Q: The target is the bacterial endoribonuclease YoeB: MPKVLLSARAFNDFMYWAHNDRKILDKINALLNDIERNGVMNGIGKPERLKHEEGYSRRINDEHRMIYKMKGDVIAVKSCKGHYEDK

The starting binder is a nanobody, numbered sequentially along its chain: QVQLQESGGGLVQAGGSLRLSCAASGRTSGLYPMGWFRQAPGKEREFVAAVWLSDGITYYADSVKGRFTISRDNAKNTVFLQMNSLKPEDTAVYYCAGLEFRGRGGGGKINSYWGKGTQVTVSS

Folding the sequences together gives this model.
Amino acid sequence: MPKVLLSARAFNDFMYWAHNDRKILDKINALLNDIERNGVMNGIGKPERLKHEEGYSRRINDEHRMIYKMKGDVIAVKSCKGHYEDK
Amino acid sequence: QVQLQESGGGLVQAGGSLRLSCAASGRTSGLYPMGWFRQAPGKEREFVAAVWLSDGITYYADSVKGRFTISRDNAKNTVFLQMNSLKPEDTAVYYCAGLEFRGRGGGGKINSYWGKGTQVTVSS
Repeated sequence: MPKVLLSARAFNDFMYWAHNDRKILDKINALLNDIERNGVMNGIGKPERLKHEEGYSRRINDEHRMIYKMKGDVIAVKSCKGHYEDK
Repeated sequence: QVQLQESGGGLVQAGGSLRLSCAASGRTSGLYPMGWFRQAPGKEREFVAAVWLSDGITYYADSVKGRFTISRDNAKNTVFLQMNSLKPEDTAVYYCAGLEFRGRGGGGKINSYWGKGTQVTVSS
């Protein structure tokens, strides 16, 4: 299991998914493991670099993205609910 | 399986203080962030504070920063929320929450836990 740090928004999103749709939480877990194994730009979930801030995105499904950055070997999750577009 | 039990809620006058406790019992190894959320009548549940259990890093919602302090008793798997300078808008049911990151061989699981809630009422 990779080292993970959650923002306040990310903690809230994780608890939302845990309560409302465990399959989404399972997908998020798979993305976290994939980032640890394959890095930020390779693997599942259509890896992308954010346009206007430091960080990356992975697709959870058509509606939701996981937004994160790396702090050394720690995955710092910013959010994981909603169709986020960093302007 | 983890159970979270809140205590310490009650009625207090504005400007007063309360200390909430959340005891975690059961299999608590890997219980990762623990924290507090609150829900006022007719509003969505909102984040209040969290502590990162391994490093003790803390986070606060802007609305409580400077007034609330989250702390942890490492020996007892208990998290505290010291609430000072309470305001009527702090009135809510306060819920303890936790996430557990468990895994082996690249197939970890994330488990979540909520307490049943404790009422905090701040009178003007």

How does it sit?

A: Its Pro33, Phe37, Phe47, Ala50 and Leu99 gather around the target's helical Phe11. Binder Trp52 meets a strand at target Leu5, while CDR3 reaches target Phe14, Met15, Leu25 and Asn29. All structures and outcomes here are computed, not measured, with each interface judged from a predicted model.

Q: Does the Ser112→Ala variant hold the target as well as before?

A: Even better, by prediction, so it becomes the best design so far. Both CDR3 side chains rest against target Met15, and dropping the hydroxyl probably suits that greasy neighbor.

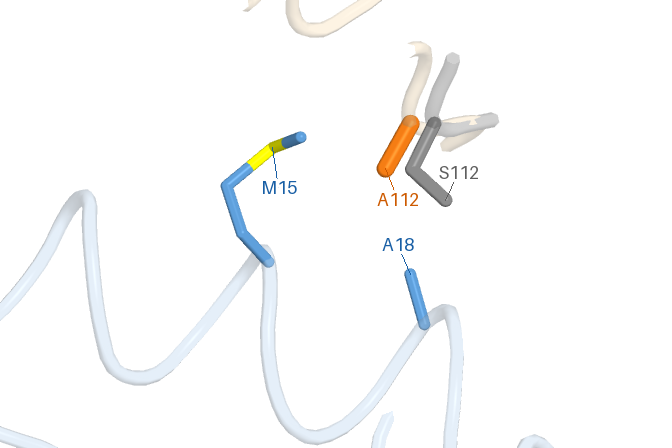
Ser112→Ala beside target Met15 and Ala18, with the old side chain gray, the new orange and target residues blue. Dashes in these pictures mark polar contacts in a single prediction; the discussion ignores those that don't recur across predictions.

Q: Does Gly98→Val bind more or less avidly than that?

A: About equally, as modelled, so glycine stays. Either CDR3 residue only grazes target Met15.

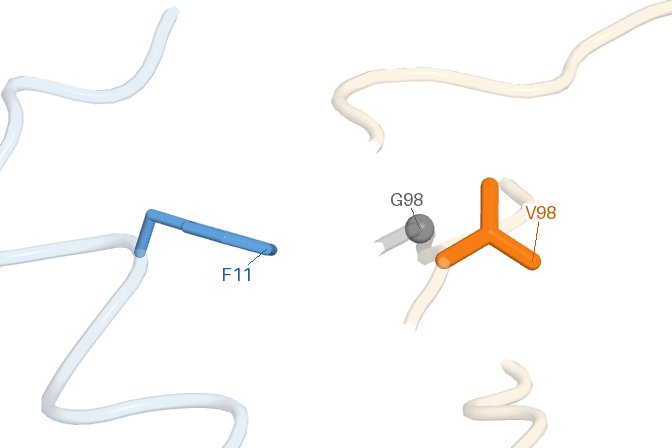
Gly98→Val with target Phe11.

Q: Should Ala112→Glu bind worse than the best design so far?

A: Yes, it is predicted to. Glutamate keeps target Met15 and adds Ala18, but these nonpolar partners probably suit a charge poorly. Binder Gly103 also loses its backbone hydrogen bond to target Met1.

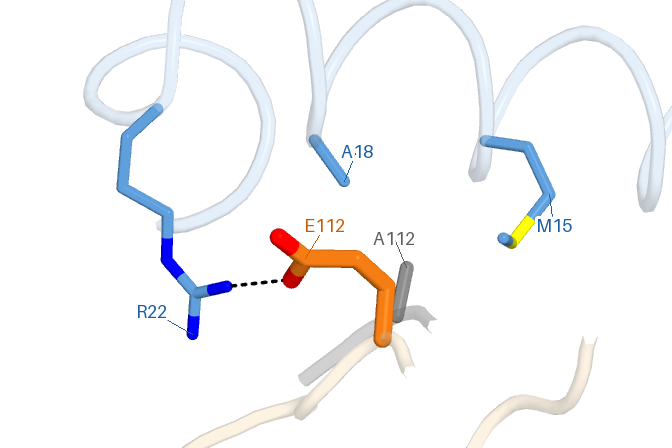
Ala112→Glu with target Met15, Ala18 and Arg22.

Q: Does Ala97→Leu strengthen, weaken or preserve binding?

A: It greatly weakens predicted binding. Alanine, at the base of CDR3, sits against target Met15. Leucine yields no reliable pose, so crowding is only a guess.

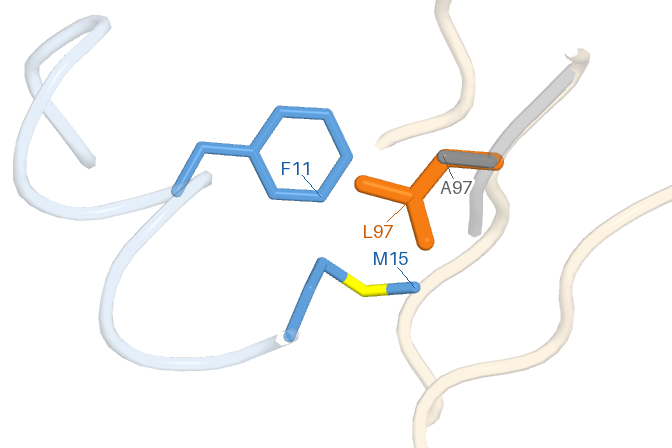
Ala97→Leu laid onto the earlier design's pose, with target Phe11 and Met15.

Q: Does the grip survive Ile110→Glu?

A: It loosens in the model. This CDR3 isoleucine lies against target Met1, Phe14, Leu25 and Asn29, whereas glutamate merely brushes Arg22. New contacts elsewhere apparently cannot replace that largely hydrophobic packing.

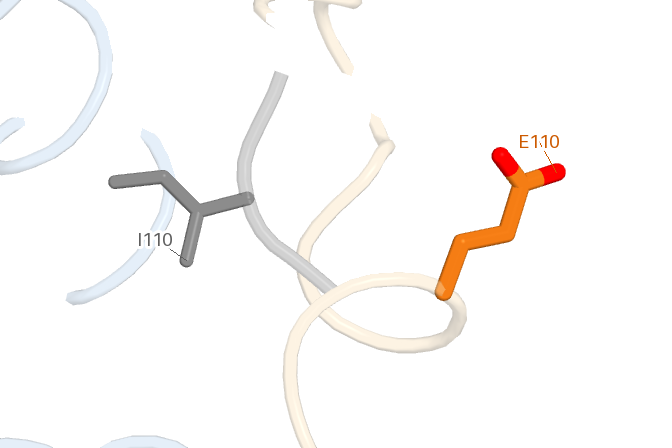
Ile110→Glu, with the old binder laid onto the new pose.

Q: Is Ile110→Tyr more or less avid?

A: Less avid, by prediction, so isoleucine stays. Tyrosine keeps target Phe14 and reaches Val4 and Leu32, but gives up Leu25. Binder Phe101 loses target Val4 and Phe14, suggesting that the ring displaces it, and binder Lys109 nears the like-charged target Arg22.

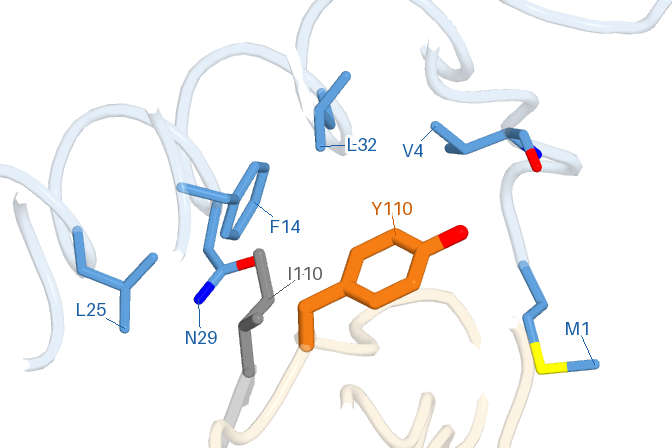
Ile110→Tyr with target Val4, Phe14, Leu25 and Leu32.

Q: Should we expect worse binding from Gly106→Asp?

A: No, about the same is expected, and glycine is kept. Both CDR3 residues only skim the target near Asn33. Binder Gly103 again loses its bond to target Met1, so that bond seems dispensable.

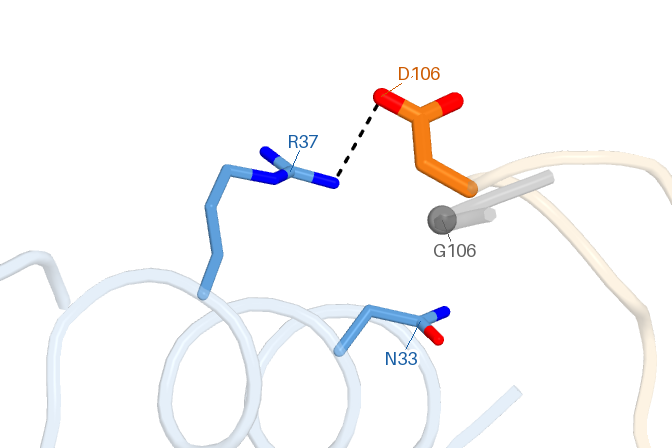
Gly106→Asp with target Asn33 and Arg37.

Q: What is your estimate for Gly107→Arg?

A: Stronger predicted binding, making this the best design so far. Like glycine, arginine hardly touches target Asn33. However, the backbone of binder Gly106 gains hydrogen bonds to target Glu36 and Arg37, and binder Trp52 gains target Phe11. Replacing a flexible glycine may settle CDR3 against the helix.

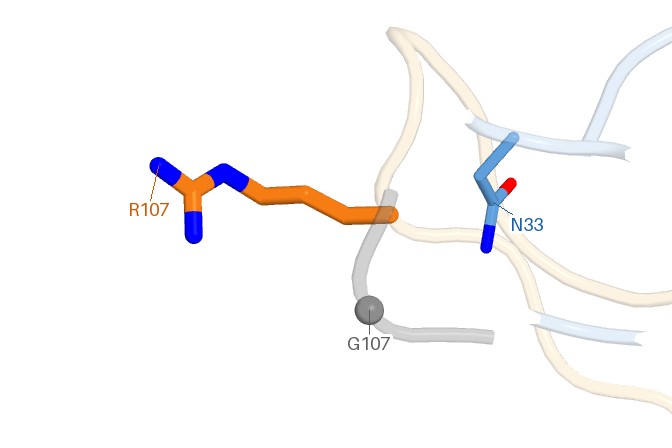
Gly107→Arg with target Asn33.

Q: Does Tyr32→Trp hold on as well?

A: About as well in the prediction, so tyrosine remains. Either CDR1 ring lies at the fringe of the target strand from Val4 to Leu6, where extra size apparently adds little.

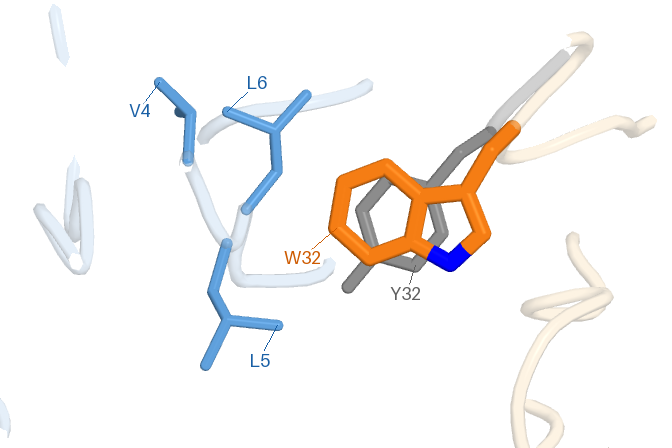
Tyr32→Trp with target Val4, Leu5 and Leu6.

Q: How does Gly108→Asp compare in avidity?

A: Its computed avidity is far lower. The CDR3 glycine's backbone hydrogen-bonds to target Asn29 and Asn33. Aspartate keeps the Asn29 bond and gains one to Met1, but the Asn33 bond goes, as do binder Gly106's bonds to target Glu36 and Arg37. A side chain here may pry the loop away.

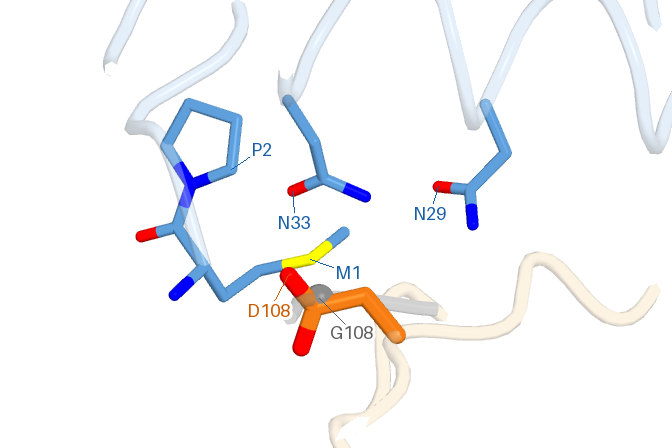
Gly108→Asp with target Met1, Asn29 and Asn33.

Q: Should Ala97→Val bind worse?

A: Yes, far worse by prediction. Valine presses on target Phe11 and Met15, which alanine now only grazes, and the pose shifts. Binder Trp52 loses target Ser7, Phe11 and its hydrogen bond to the Leu6 backbone, moving to Val4 and Leu5. Together with the leucine result, this suggests little spare room.

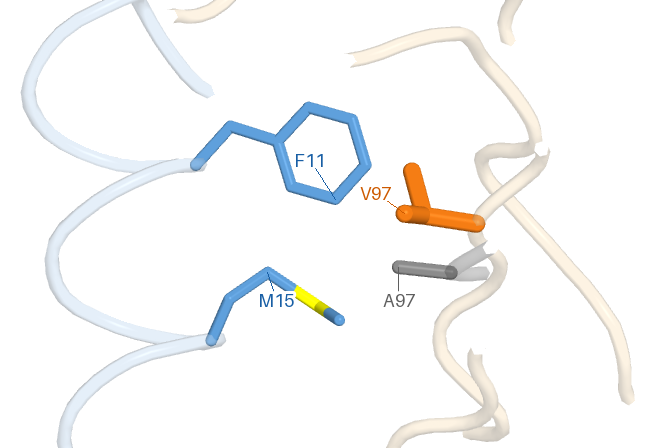
Ala97→Val with target Phe11 and Met15.

Q: Does Leu99→Phe strengthen, weaken or preserve the interaction?

A: It weakens it sharply, by this estimate. The ring keeps this CDR3 leucine's contacts with target Phe11, Phe14 and Met15 and adds Leu6. Yet binder Trp52 loses the same contacts as with Ala97→Val, so the bulk probably disturbs an already snug fit.

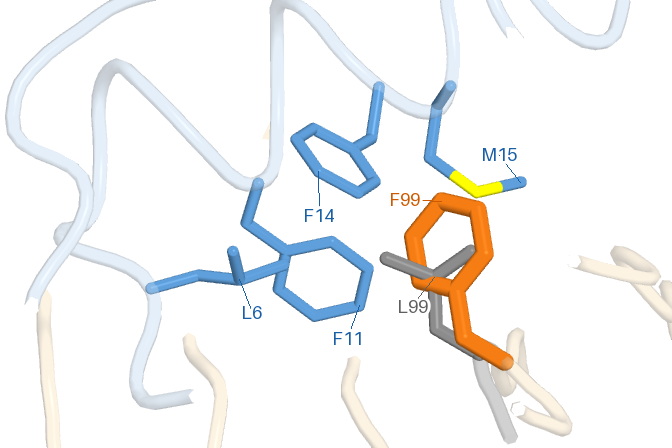
Leu99→Phe with target Leu6, Phe11, Phe14 and Met15.

Q: Does Gly108→Glu hold on as well as the best design so far?

A: No, less well in the model, and glycine stays. The backbone bond to target Asn33 survives, but the one to Asn29 goes, and the carboxylate sits near target Glu36, which likely repels it.

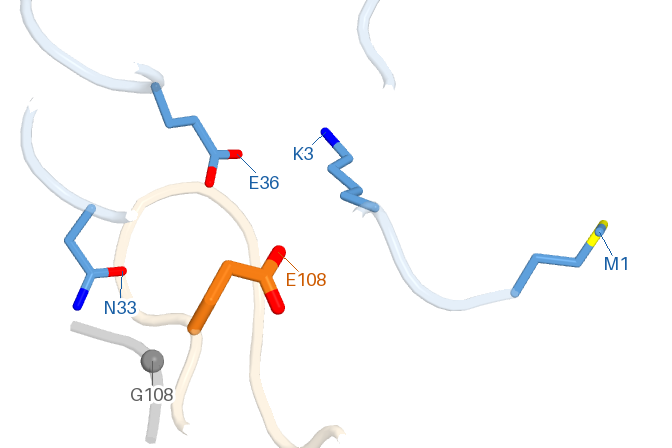
Gly108→Glu with target Asn33 and Glu36.

Q: Is Ala112→Tyr a more or less avid binder?

A: More avid, as predicted, and it becomes the best design so far. Alanine reaches only target Met15, while tyrosine spans Met15, Ala18, Arg22 and Leu25 and hydrogen-bonds to Arg22. A broad ring with a polar tip seems well matched to this greasy patch with a charged edge.

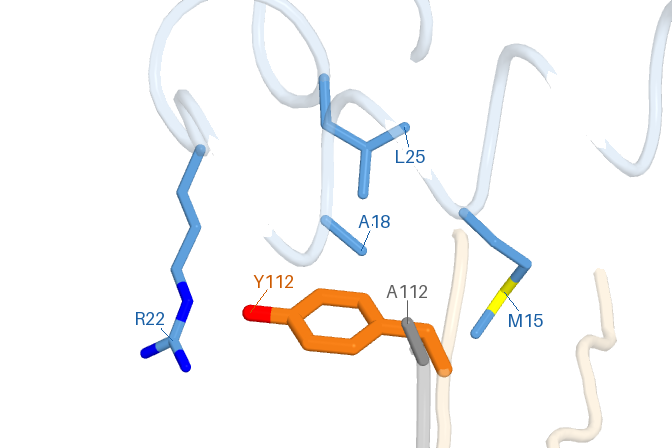
Ala112→Tyr with target Met15, Ala18, Arg22 and Leu25.

Q: Would Pro33→Leu bind worse than that?

A: Yes, much worse is expected. Leucine keeps the CDR1 proline's contact with target Phe11 and adds Leu6, but binder Trp52 loses target Ser7, Ala8 and its Leu6 hydrogen bond. The longer side chain may intrude on the tryptophan's space.

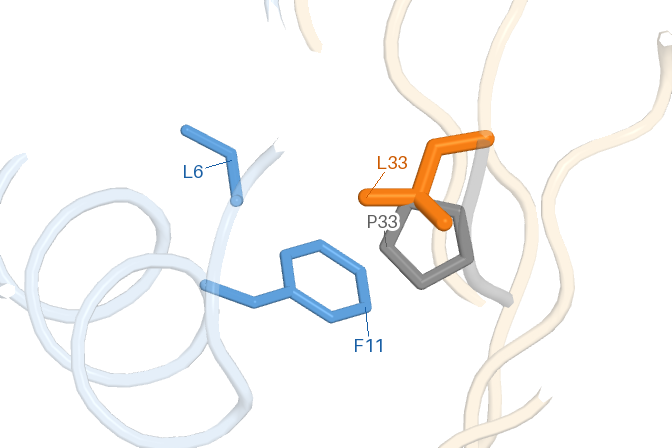
Pro33→Leu with target Leu6 and Phe11.

Q: What does Met34→Val do to binding?

A: It preserves it, by this estimate, and methionine is retained. Both CDR1 residues make only glancing contact with target Phe11.

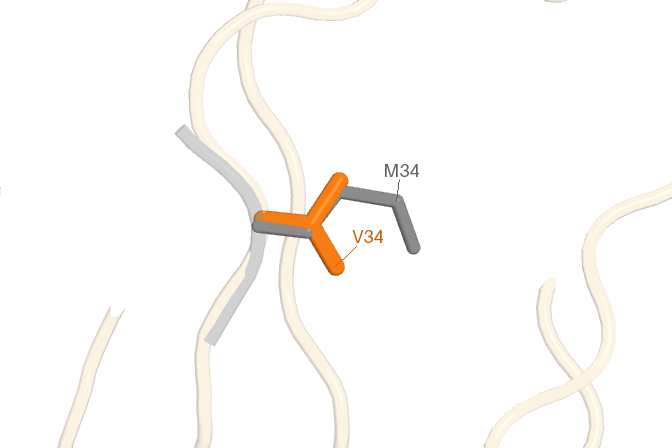
Close-up of Met34→Val.

Q: Does Tyr112→Glu keep its hold?

A: No, the predicted hold is far weaker. Glutamate keeps target Met15 and Ala18 and forms a salt bridge with Arg22, but loses Leu25. Binder Ile110 also loses target Leu32, and binder Trp114 loses target His19. Charge pairing apparently cannot replace the ring's packing.

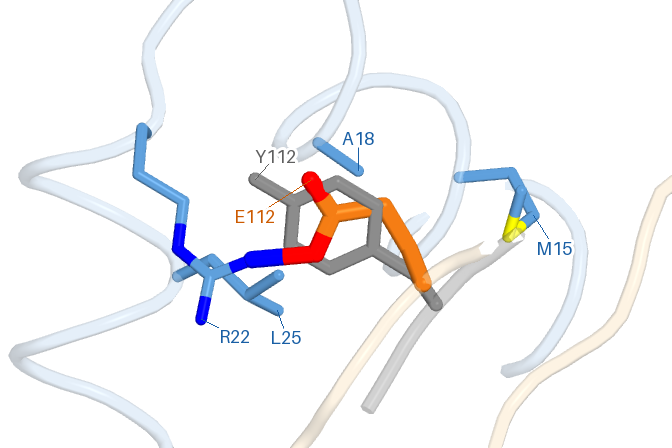
Tyr112→Glu with target Met15, Ala18, Arg22 and Leu25.

Q: Does Phe101→Gly bind more or less avidly?

A: Far less avidly, as modelled. The CDR3 ring covers target Val4 and Leu32, while glycine makes no lasting contact. Binder Gly106 also loses its bonds to target Glu36 and Arg37, so the ring may brace the loop too.

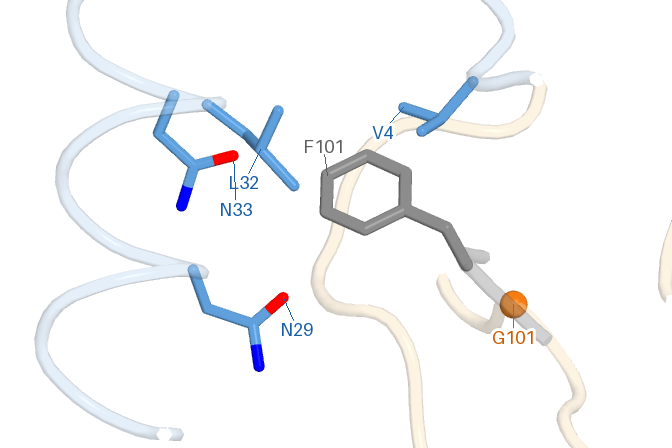
Phe101→Gly with target Val4, Asn29, Leu32 and Asn33.

Q: Which design comes out best overall?

A: The one carrying Gly107→Arg/Ser112→Tyr, which has a confidently modelled interface and is predicted to bind far better than the start: QVQLQESGGGLVQAGGSLRLSCAASGRTSGLYPMGWFRQAPGKEREFVAAVWLSDGITYYADSVKGRFTISRDNAKNTVFLQMNSLKPEDTAVYYCAGLEFRGRGGRGKINYYWGKGTQVTVSS

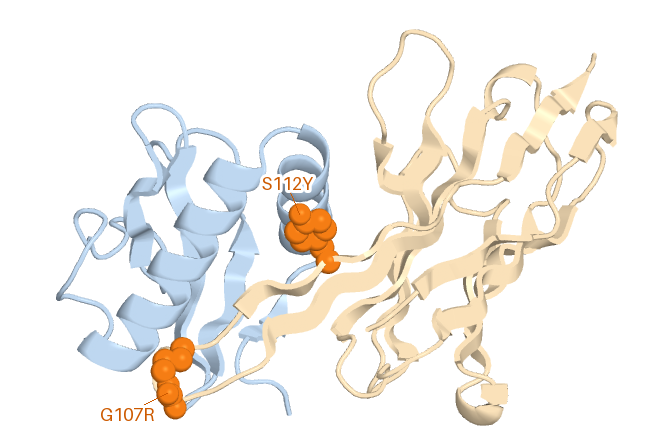
The final complex, with the target pale blue, the binder pale orange and side chains differing from the start as orange spheres.

Q: What does this target want from a binder?

A: The predictions favor a close hydrophobic fit around target Phe11, Phe14 and Met15, using binder Pro33, Ala97 and Leu99 alongside framework Phe37 and Phe47. Enlarging any of the first three is unfavorable, even when it adds contacts, and usually dislodges binder Trp52 from its bond to target Leu6.

In CDR3, they favor aromatic Phe101 over target Val4 and Leu32, branched Ile110 against Phe14 and Leu25, and Tyr112 reaching from Met15 to Arg22. Binder Arg107, flanked by glycines, appears to help the loop's backbone bond to target Asn29, Asn33, Glu36 and Arg37.

The replacements tried at binder positions 32, 34, 98 and 106 change little. The predictions argue against acidic side chains at 108, 110 and 112, tyrosine at 110, and stripping away the ring at 101.